Substitutions in a nanobody modelled against Rosistilla acylphosphatase

Target, acylphosphatase from Rosistilla: MERIEVFYRGHVQGVGFRYNACEQADGLVVTGWVQNLPDRRVQMVAEGSVGDLKELLRRIDFSMSGNIRDKSVAWQAATGQLAPFQIKH

Starting nanobody (VHH), numbered sequentially along the chain: DVQLQASGGGSVQAGGSLRLSCVASQNISSFYYLGWYRQVPGSQRERVALINEAGTLYAGSVEGRFTISRDNAKNSIYLQMNNLKPEDSAVYYCRAFGRRGYWGQGTQVTVSS

Here is the predicted structure of the unmutated complex.
């Protein structure tokens, strides 16, 4: 079990990004959140198997490819304490 | 509001082929992506294939057997399903996602062994 923290930049707020991220997580065993930040980025924090986390990243990258200018991904040790994957306000 | 009408489902023996169609009521080029999902009773809908300007994305269980395509002039997307297996049996839904997301009503695919 691993953890990722991801920051997305581009036309990522006000375009259904967070809703889509939750939909793309369907069928994966992941916990965490996706949240708009005041600086116009979107933060995603997710914990799960390496395979599920990589698949989540792949799905979001594809489905929002026209909106994402760039992203940063940091891999970290999982806490095991995150709620089911959801939008955080 | 956007209407999506899926068709082309049916019954087929394992190893067979089907082609699904989905017609949208507005220009499909305005969406961030389009795609096909499927659902068996009692389970969540699962992503089968997505298409956008960057290309296509397939679920691992269908890669190499299914092909998604689109025809912008006809406001349609298609799913060519080859070498069908009993585990492909489901209701298939088309999906259009842009600023808002829309679902079609679905078409049943049944694959018998």
């Amino acid at each position: 079990m691993e953890r990722i923290e991801v920051f997305y930049r581009g036309h990522v707020q006000g375009v259904g990004f967070r809703y889509n991220a939750c939909e793309q997580a369907d069928g994966l065993v992941v916990t965490g959140w996706v949240q708009n930040l005041p600086d116009r980025r979107v933060q995603m924090v997710a914990e799960g198997s390496v395979g599920d986390l990589k698949e989540l990243l792949r799905r979001i990258d594809f489905s929002m490819s026209g909106n994402i200018r760039d992203k940063s991904v940091a891999w970290q040790a999982a806490t095991g304490q995150l709620a089911p994957f959801q939008i955080k306000h | 509001d956007v209407q999506l009408q899926a068709s082309g489902g049916g019954s087929v023996q394992a190893g067979g082929s089907l082609r699904l169609s989905c017609v949208a009521s507005q220009n499909i080029s305005s969406f961030y992506y389009l795609g096909w999902y499927r659902q068996v009773p009692g389970s969540q809908r699962e992503r089968v294939a997505l298409i956008n300007e960057a290309g296509t994305l397939y679920a691992g269980s269908v890669e190499g057997r299914f092909t998604i395509s689109r025809d912008n002039a006809k406001n349609s997307i298609y799913l060519q399903m080859n070498n069908l297996k009993p585990e492909d049996s489901a209701v298939y839904y088309c999906r259009a996602f842009g600023r808002r997301g829309y679902w079609g009503q679905g078409t049943q695919v049944t694959v018998s062994s």

All structures and binding effects described here were computed and should not be taken as experimental measurements.

(1) L50M replaced the binder's CDR2 residue Leu50, which lay against Phe62 on a target helix. The calculation disfavored this mutant. Met50 still met Phe62, but the binder's Tyr33 lost its packing with target Asn20, and its Tyr37 lost a hydrogen bond to target Glu23. The longer side chain may have shifted the interface. The starting design was retained.

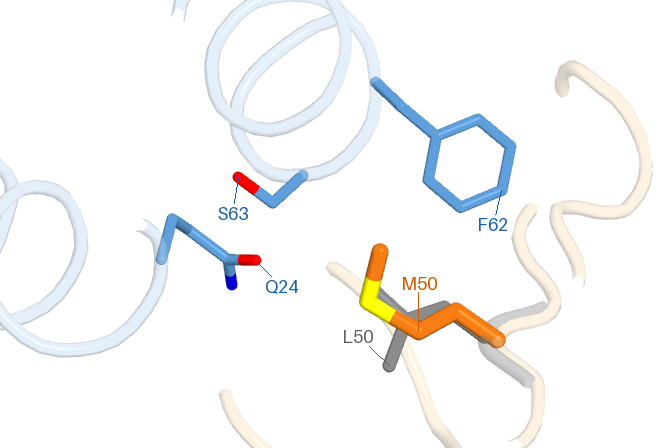
L50M near target Gln24, Phe62 and Ser63, with the old side chain gray, the new one orange and target residues blue. Here and below, any dashes link polar atoms that lie close in one sampled model; the text goes by what most predictions agree on, which may be fewer bonds.

(2) L50M+G55D+R95L altered Leu50 again, together with Gly55 in CDR2, which grazed target Phe62, and Arg95 in CDR3, which formed a salt bridge with target Glu23. The mutant was strongly disfavored, and no reliable complex was predicted. Leucine cannot pair with a carboxylate, which offers one explanation, although the substitutions were not separated.

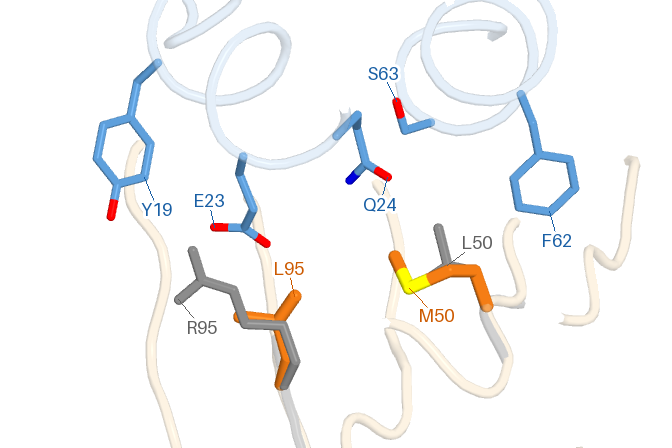
L50M and R95L overlaid on the earlier pose, near target Glu23 and Phe62.

(3) G98A added a methyl group to the binder's CDR3, where Gly98 lightly brushed Val15 in a target loop. The calculation was essentially indifferent. Ala98 made no lasting target contact. The binder's Arg99 gained packing with Val15, perhaps offsetting the loss of the Tyr33 packing and Tyr37 hydrogen bond seen in mutant 1. The substitution was not kept.

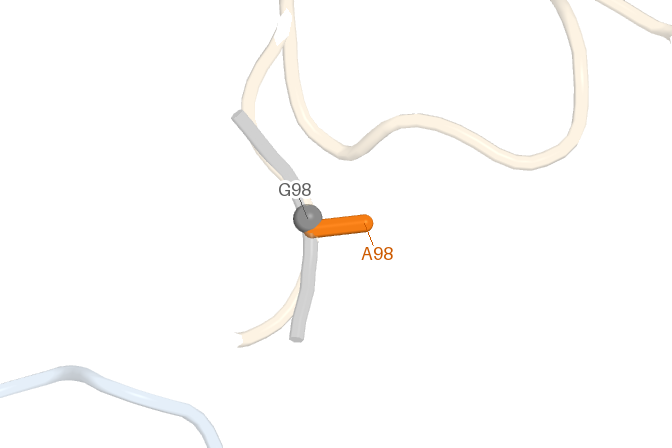
G98A, with no target residue near enough to be drawn.

(4) R95N put a short, neutral amide in place of the binder arginine paired with target Glu23. It was heavily disfavored. Asn95 had no stable contact with the target, and the binder's Tyr37 also lost its hydrogen bond to Glu23, though Arg99 gained packing with target Val15. Asparagine probably lacked both the reach and the charge to engage the glutamate.

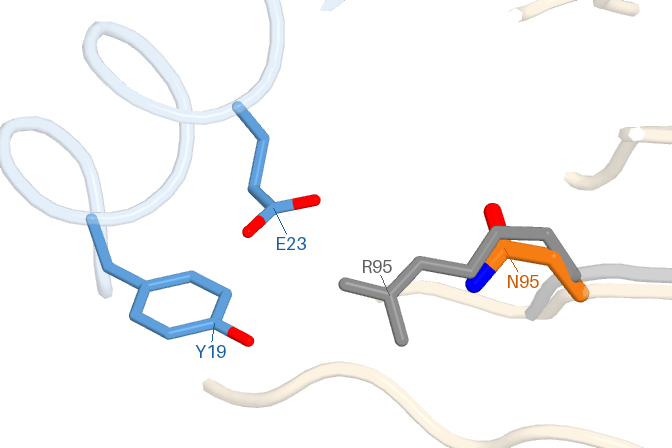
R95N near target Tyr19 and Glu23.

(5) L50M+R95K+G98A changed the binder residues facing target Phe62, Glu23 and Val15, respectively. The calculation favored the combination, which became the best design so far. Met50 stayed against Phe62, Lys95 preserved the salt bridge, and Ala98 made no steady contact. The binder's Arg99 gained packing with Val15, while Tyr37 lost its bond to Glu23. Since neither L50M nor G98A had helped alone, lysine may have suited the site better, but it was not tested singly and the substitutions may have acted together.

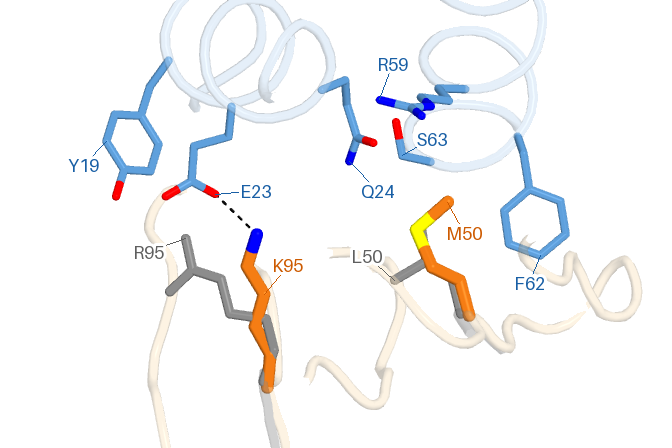
L50M and R95K near target Tyr19, Glu23 and Phe62.

(6) Y32K+Y58F replaced the binder's CDR1 residue Tyr32, which rested on target Val15 and Met64, and CDR2 residue Tyr58, which skimmed target Arg58. This pair was disfavored and dropped. Lys32 kept the Met64 contact and hydrogen-bonded to target Asn67 but left Val15, while Phe58 remained marginal. Losing the ring against Val15 may have cost more than the new bond supplied.

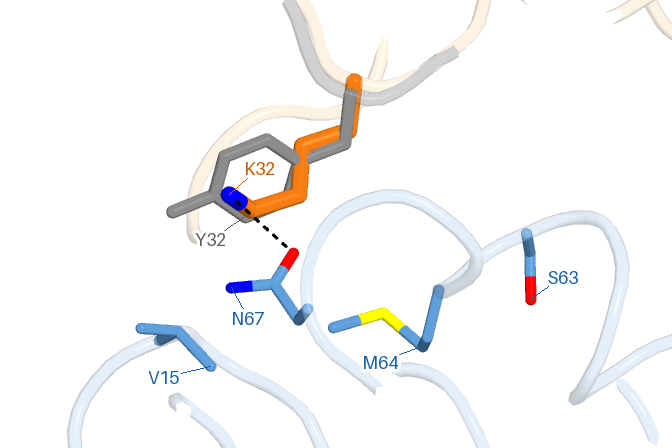
Y32K near target Val15, Met64 and Asn67.

(7) A54R lengthened a binder CDR2 residue that had only slight contact with target Ser65. The predicted outcome was about the same as for the best design so far, which was retained. Arg54 lay along Ser65 and hydrogen-bonded to its backbone. Such contacts may be worth little when a flexible side chain must be immobilized to make them.

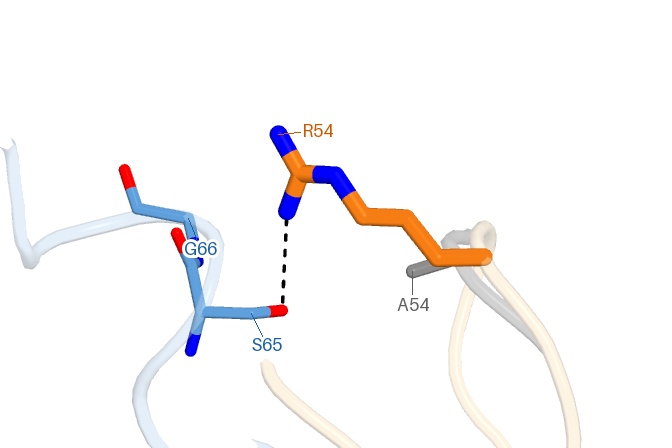
A54R near target Ser65 and Gly66.

(8) L57F enlarged the binder's CDR2 residue Leu57, which sat against target Arg58 and Phe62. The mutant was favored and became the best design so far. Phe57 kept those partners and also reached target Arg59. The binder's framework Arg47 gained a hydrogen bond to the target Glu23 backbone and packing with Gln24, and the backbone of binder Tyr58 bonded to target Arg58. A flat aromatic ring plausibly fitted this patch of arginines and phenylalanine better than leucine did.

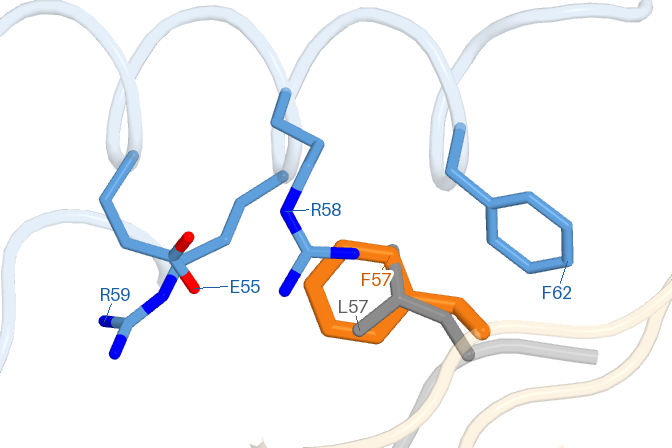
L57F near target Arg58, Arg59 and Phe62.

(9) I51E+F57D introduced acids at the binder's Ile51, in CDR2 and only fleetingly near target Phe62, and at the newly placed Phe57. The calculation disfavored them by a wide margin. Glu51 stayed peripheral, while Asp57 formed a salt bridge with target Arg58 and still met Phe62 but lost Arg59. The binder's Arg47 exchanged its hydrogen bonds to target Glu23 and Gln24 for a salt bridge with Glu55, close to the like-charged Arg58, and binder Tyr32 left target Met64. The new ion pairs apparently could not replace the aromatic packing, although Glu51 may also have disturbed the nanobody itself.

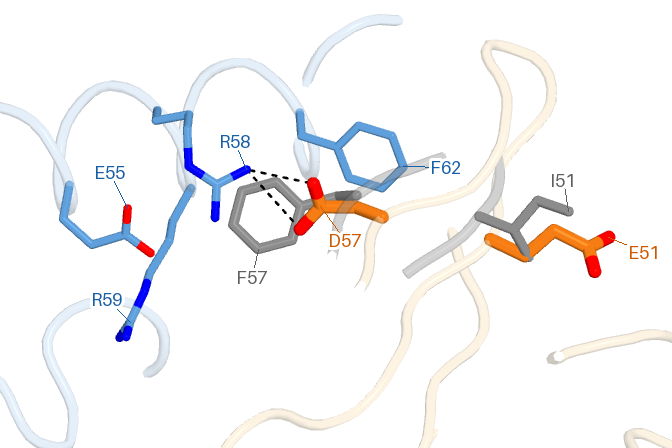
F57D and I51E near target Glu55, Arg58, Arg59 and Phe62.

(10) F57W+F97M changed the binder's Phe57, on target Arg58, Arg59 and Phe62, and its CDR3 residue Phe97, on target Gly16, Tyr19 and Asn20. The result was strongly disfavored, with no dependable binding geometry. Tryptophan may have been too bulky, or methionine a poor substitute for a rigid ring.

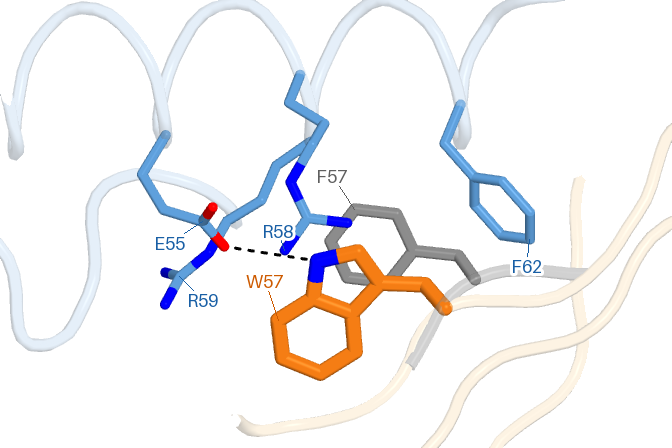
F57W near target Glu55, Arg58, Arg59 and Phe62.

(11) Y32F removed only the hydroxyl from the binder tyrosine lying between target Val15 and Met64. The mutant was sharply disfavored. Phe32 contacted Val15 and Gly16 instead of Val15 and Met64, and the binder's Arg47 lost its bond to the target Glu23 backbone. The hydroxyl may have helped to orient the ring, but the contacts did not fully explain so large an effect.

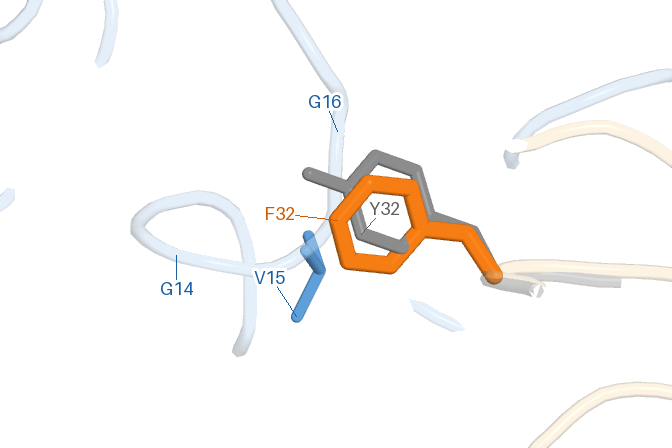
Y32F near target Gly14, Val15 and Gly16, with the earlier binder overlaid on the new pose.

(12) Y33F+N52S+G55Y altered the binder's Tyr33 in CDR1, hydrogen-bonded to target Asn20 and Gln24; Asn52 in CDR2, bonded to target Ser65 and the Phe62 backbone; and Gly55, at the edge of Phe62. The calculation strongly disfavored this mutant and could not place it with confidence. Removing the hydroxyl and shortening the amide probably broke these bonds, though a bulky residue replacing glycine could also have been responsible.

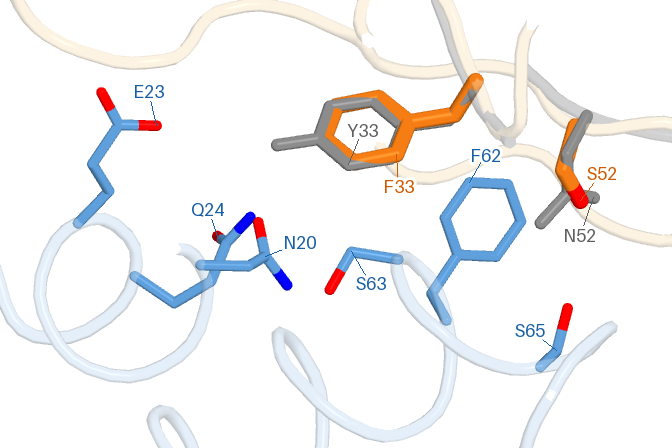
Y33F and N52S overlaid on the earlier pose, near target Asn20, Gln24, Phe62 and Ser65.

(13) Y32Q+R99K replaced the binder's Tyr32, on target Val15 and Met64, and its CDR3 residue Arg99, which touched Val15 and hydrogen-bonded to the target Gly14 backbone. It too was heavily disfavored, and its position on the target was uncertain. Given mutants 6 and 11, loss of the tyrosine was the likelier cause.

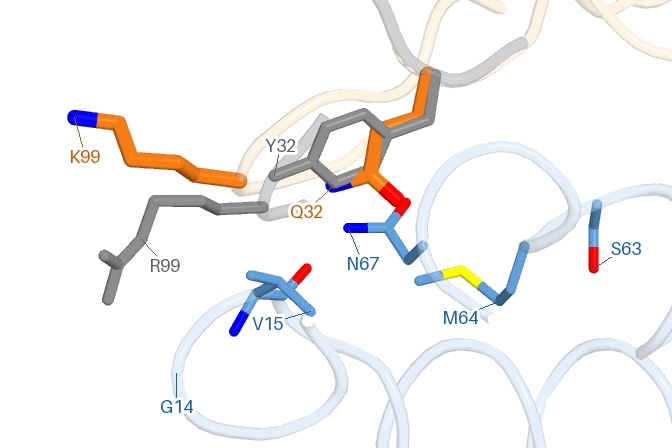
Y32Q and R99K overlaid on the earlier pose, near target Gly14, Val15 and Met64.

(14) F97T placed a small polar residue where the binder's ring had covered target Gly16, Tyr19 and Asn20. This single substitution was strongly disfavored and yielded no trustworthy complex. Glycine leaves room for a large partner to approach, and threonine was probably too small to fill that space or pack against Tyr19.

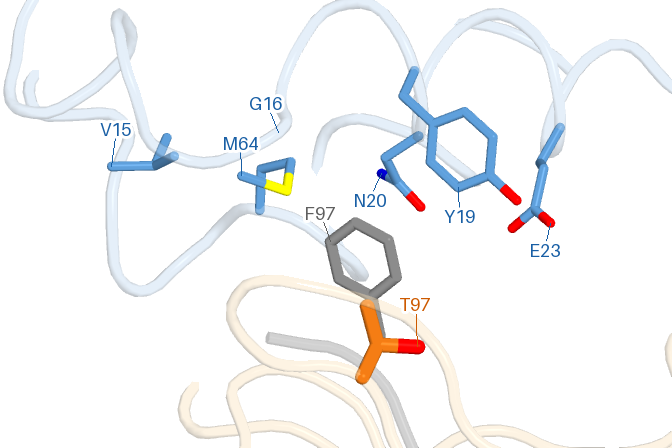
F97T overlaid on the earlier pose, near target Gly16, Tyr19 and Asn20.

(15) I51Y enlarged the binder isoleucine that made only glancing contact with target Phe62. The calculation disfavored it severely and found no convincing pose. The original contact did not account for this. Ile51 usually points into the nanobody core, so tyrosine may have distorted CDR2.

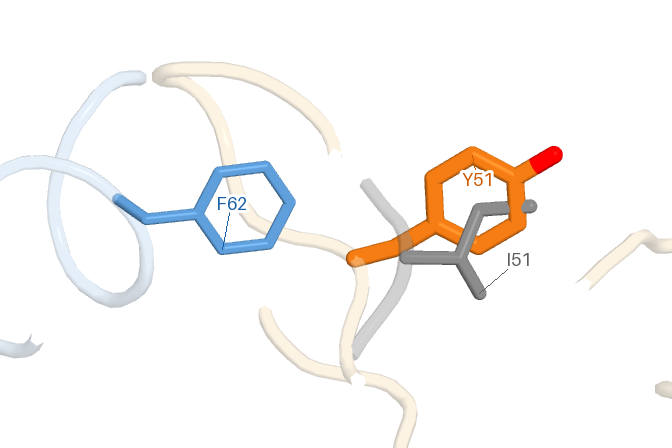
I51Y overlaid on the earlier pose, near target Phe62.

(16) I51L+Y58S exchanged the same isoleucine for its isomer and shortened the binder's Tyr58, whose backbone bonded to target Arg58. The mutant was strongly disfavored, again without a reliable complex. Serine can make the same backbone bond, so a change in the support of CDR2, from either substitution, was a plausible cause.

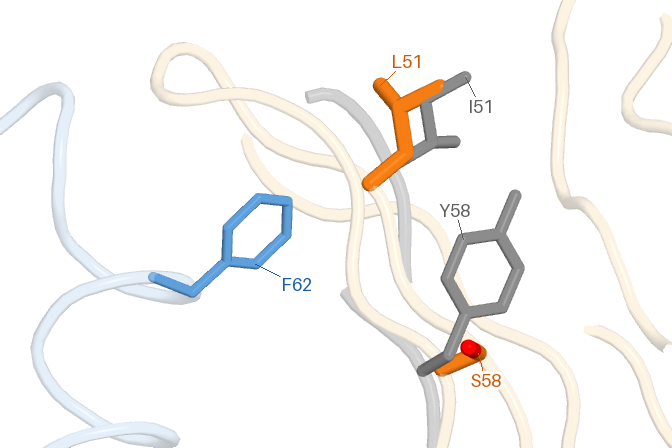
Y58S and I51L overlaid on the earlier pose, near target Phe62.

(17) Y58L+R99K replaced the binder residues hydrogen-bonded to target Arg58 and Gly14, respectively. The mutant was neither favored nor disfavored and was not adopted. Leu58 only grazed Arg58, and Lys99 kept the packing with target Val15 but not the Gly14 bond. These bonds therefore seemed dispensable, which further implicated Y32Q in mutant 13.

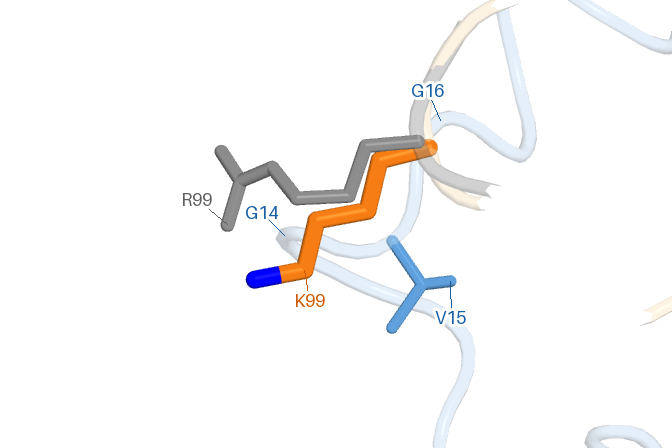
R99K near target Gly14, Val15 and Gly16.

(18) A54R+R99G enlarged the binder's Ala54, beside target Ser65, and removed the Arg99 side chain from target Gly14 and Val15. The calculation favored this mutant, making it the best design so far. Arg54 packed against Ser65, while Gly99 only brushed Val15 and Gly16. Because A54R alone had been neutral, the gain probably came from R99G or from the pairing. The contacts did not explain it, though glycine may have let CDR3 settle more easily.

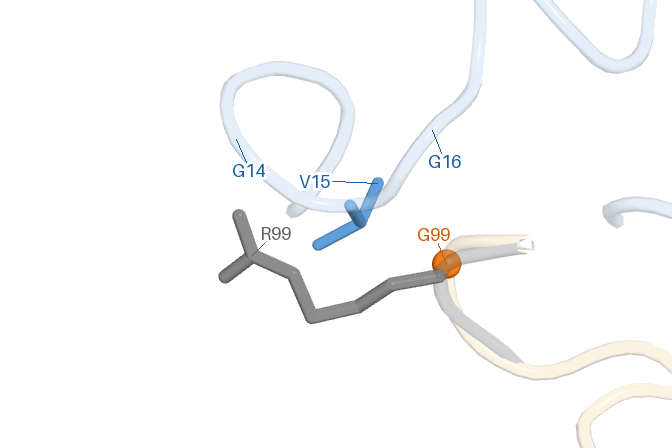
R99G near target Gly14, Val15 and Gly16.

Mutant 18, carrying L50M+A54R+L57F+R95K+G98A+R99G, was the best design overall. It was strongly favored over the starting nanobody, and its interface was predicted with confidence.

Final sequence: DVQLQASGGGSVQAGGSLRLSCVASQNISSFYYLGWYRQVPGSQRERVAMINERGTFYAGSVEGRFTISRDNAKNSIYLQMNNLKPEDSAVYYCKAFAGRGYWGQGTQVTVSS

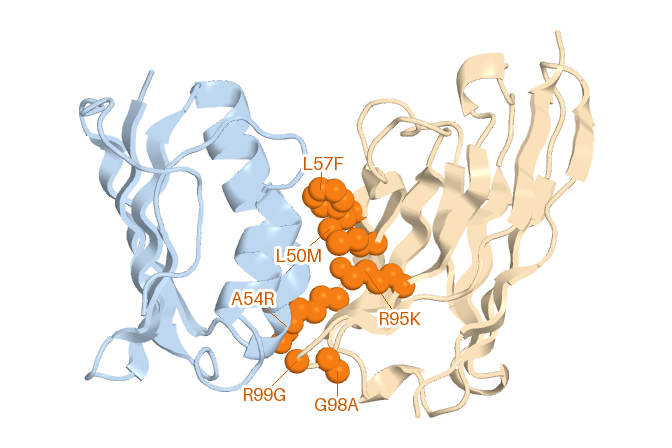
The final complex, with the target pale blue, the binder pale orange and side chains that differ from the start shown as orange spheres.

Against this target, the predictions favored phenylalanine at binder position 57, over target Arg58, Arg59 and Phe62, and at position 97, over target Gly16, Tyr19 and Asn20. They also favored tyrosine at position 32, spanning target Val15 and Met64, and a long cationic side chain at position 95, paired with target Glu23. The modelled interface was completed by the binder's Met50 on target Phe62 and by hydrogen bonds from binder Tyr33, Arg47 and Asn52, although their individual importance was not established. Position 99 did not need a large side chain, and extra contacts at position 54 brought no predicted gain alone. The calculations argued against neutralizing position 95, shrinking Phe97, replacing Tyr32 even with phenylalanine, disturbing Ile51, or trading the ring at position 57 for an acid.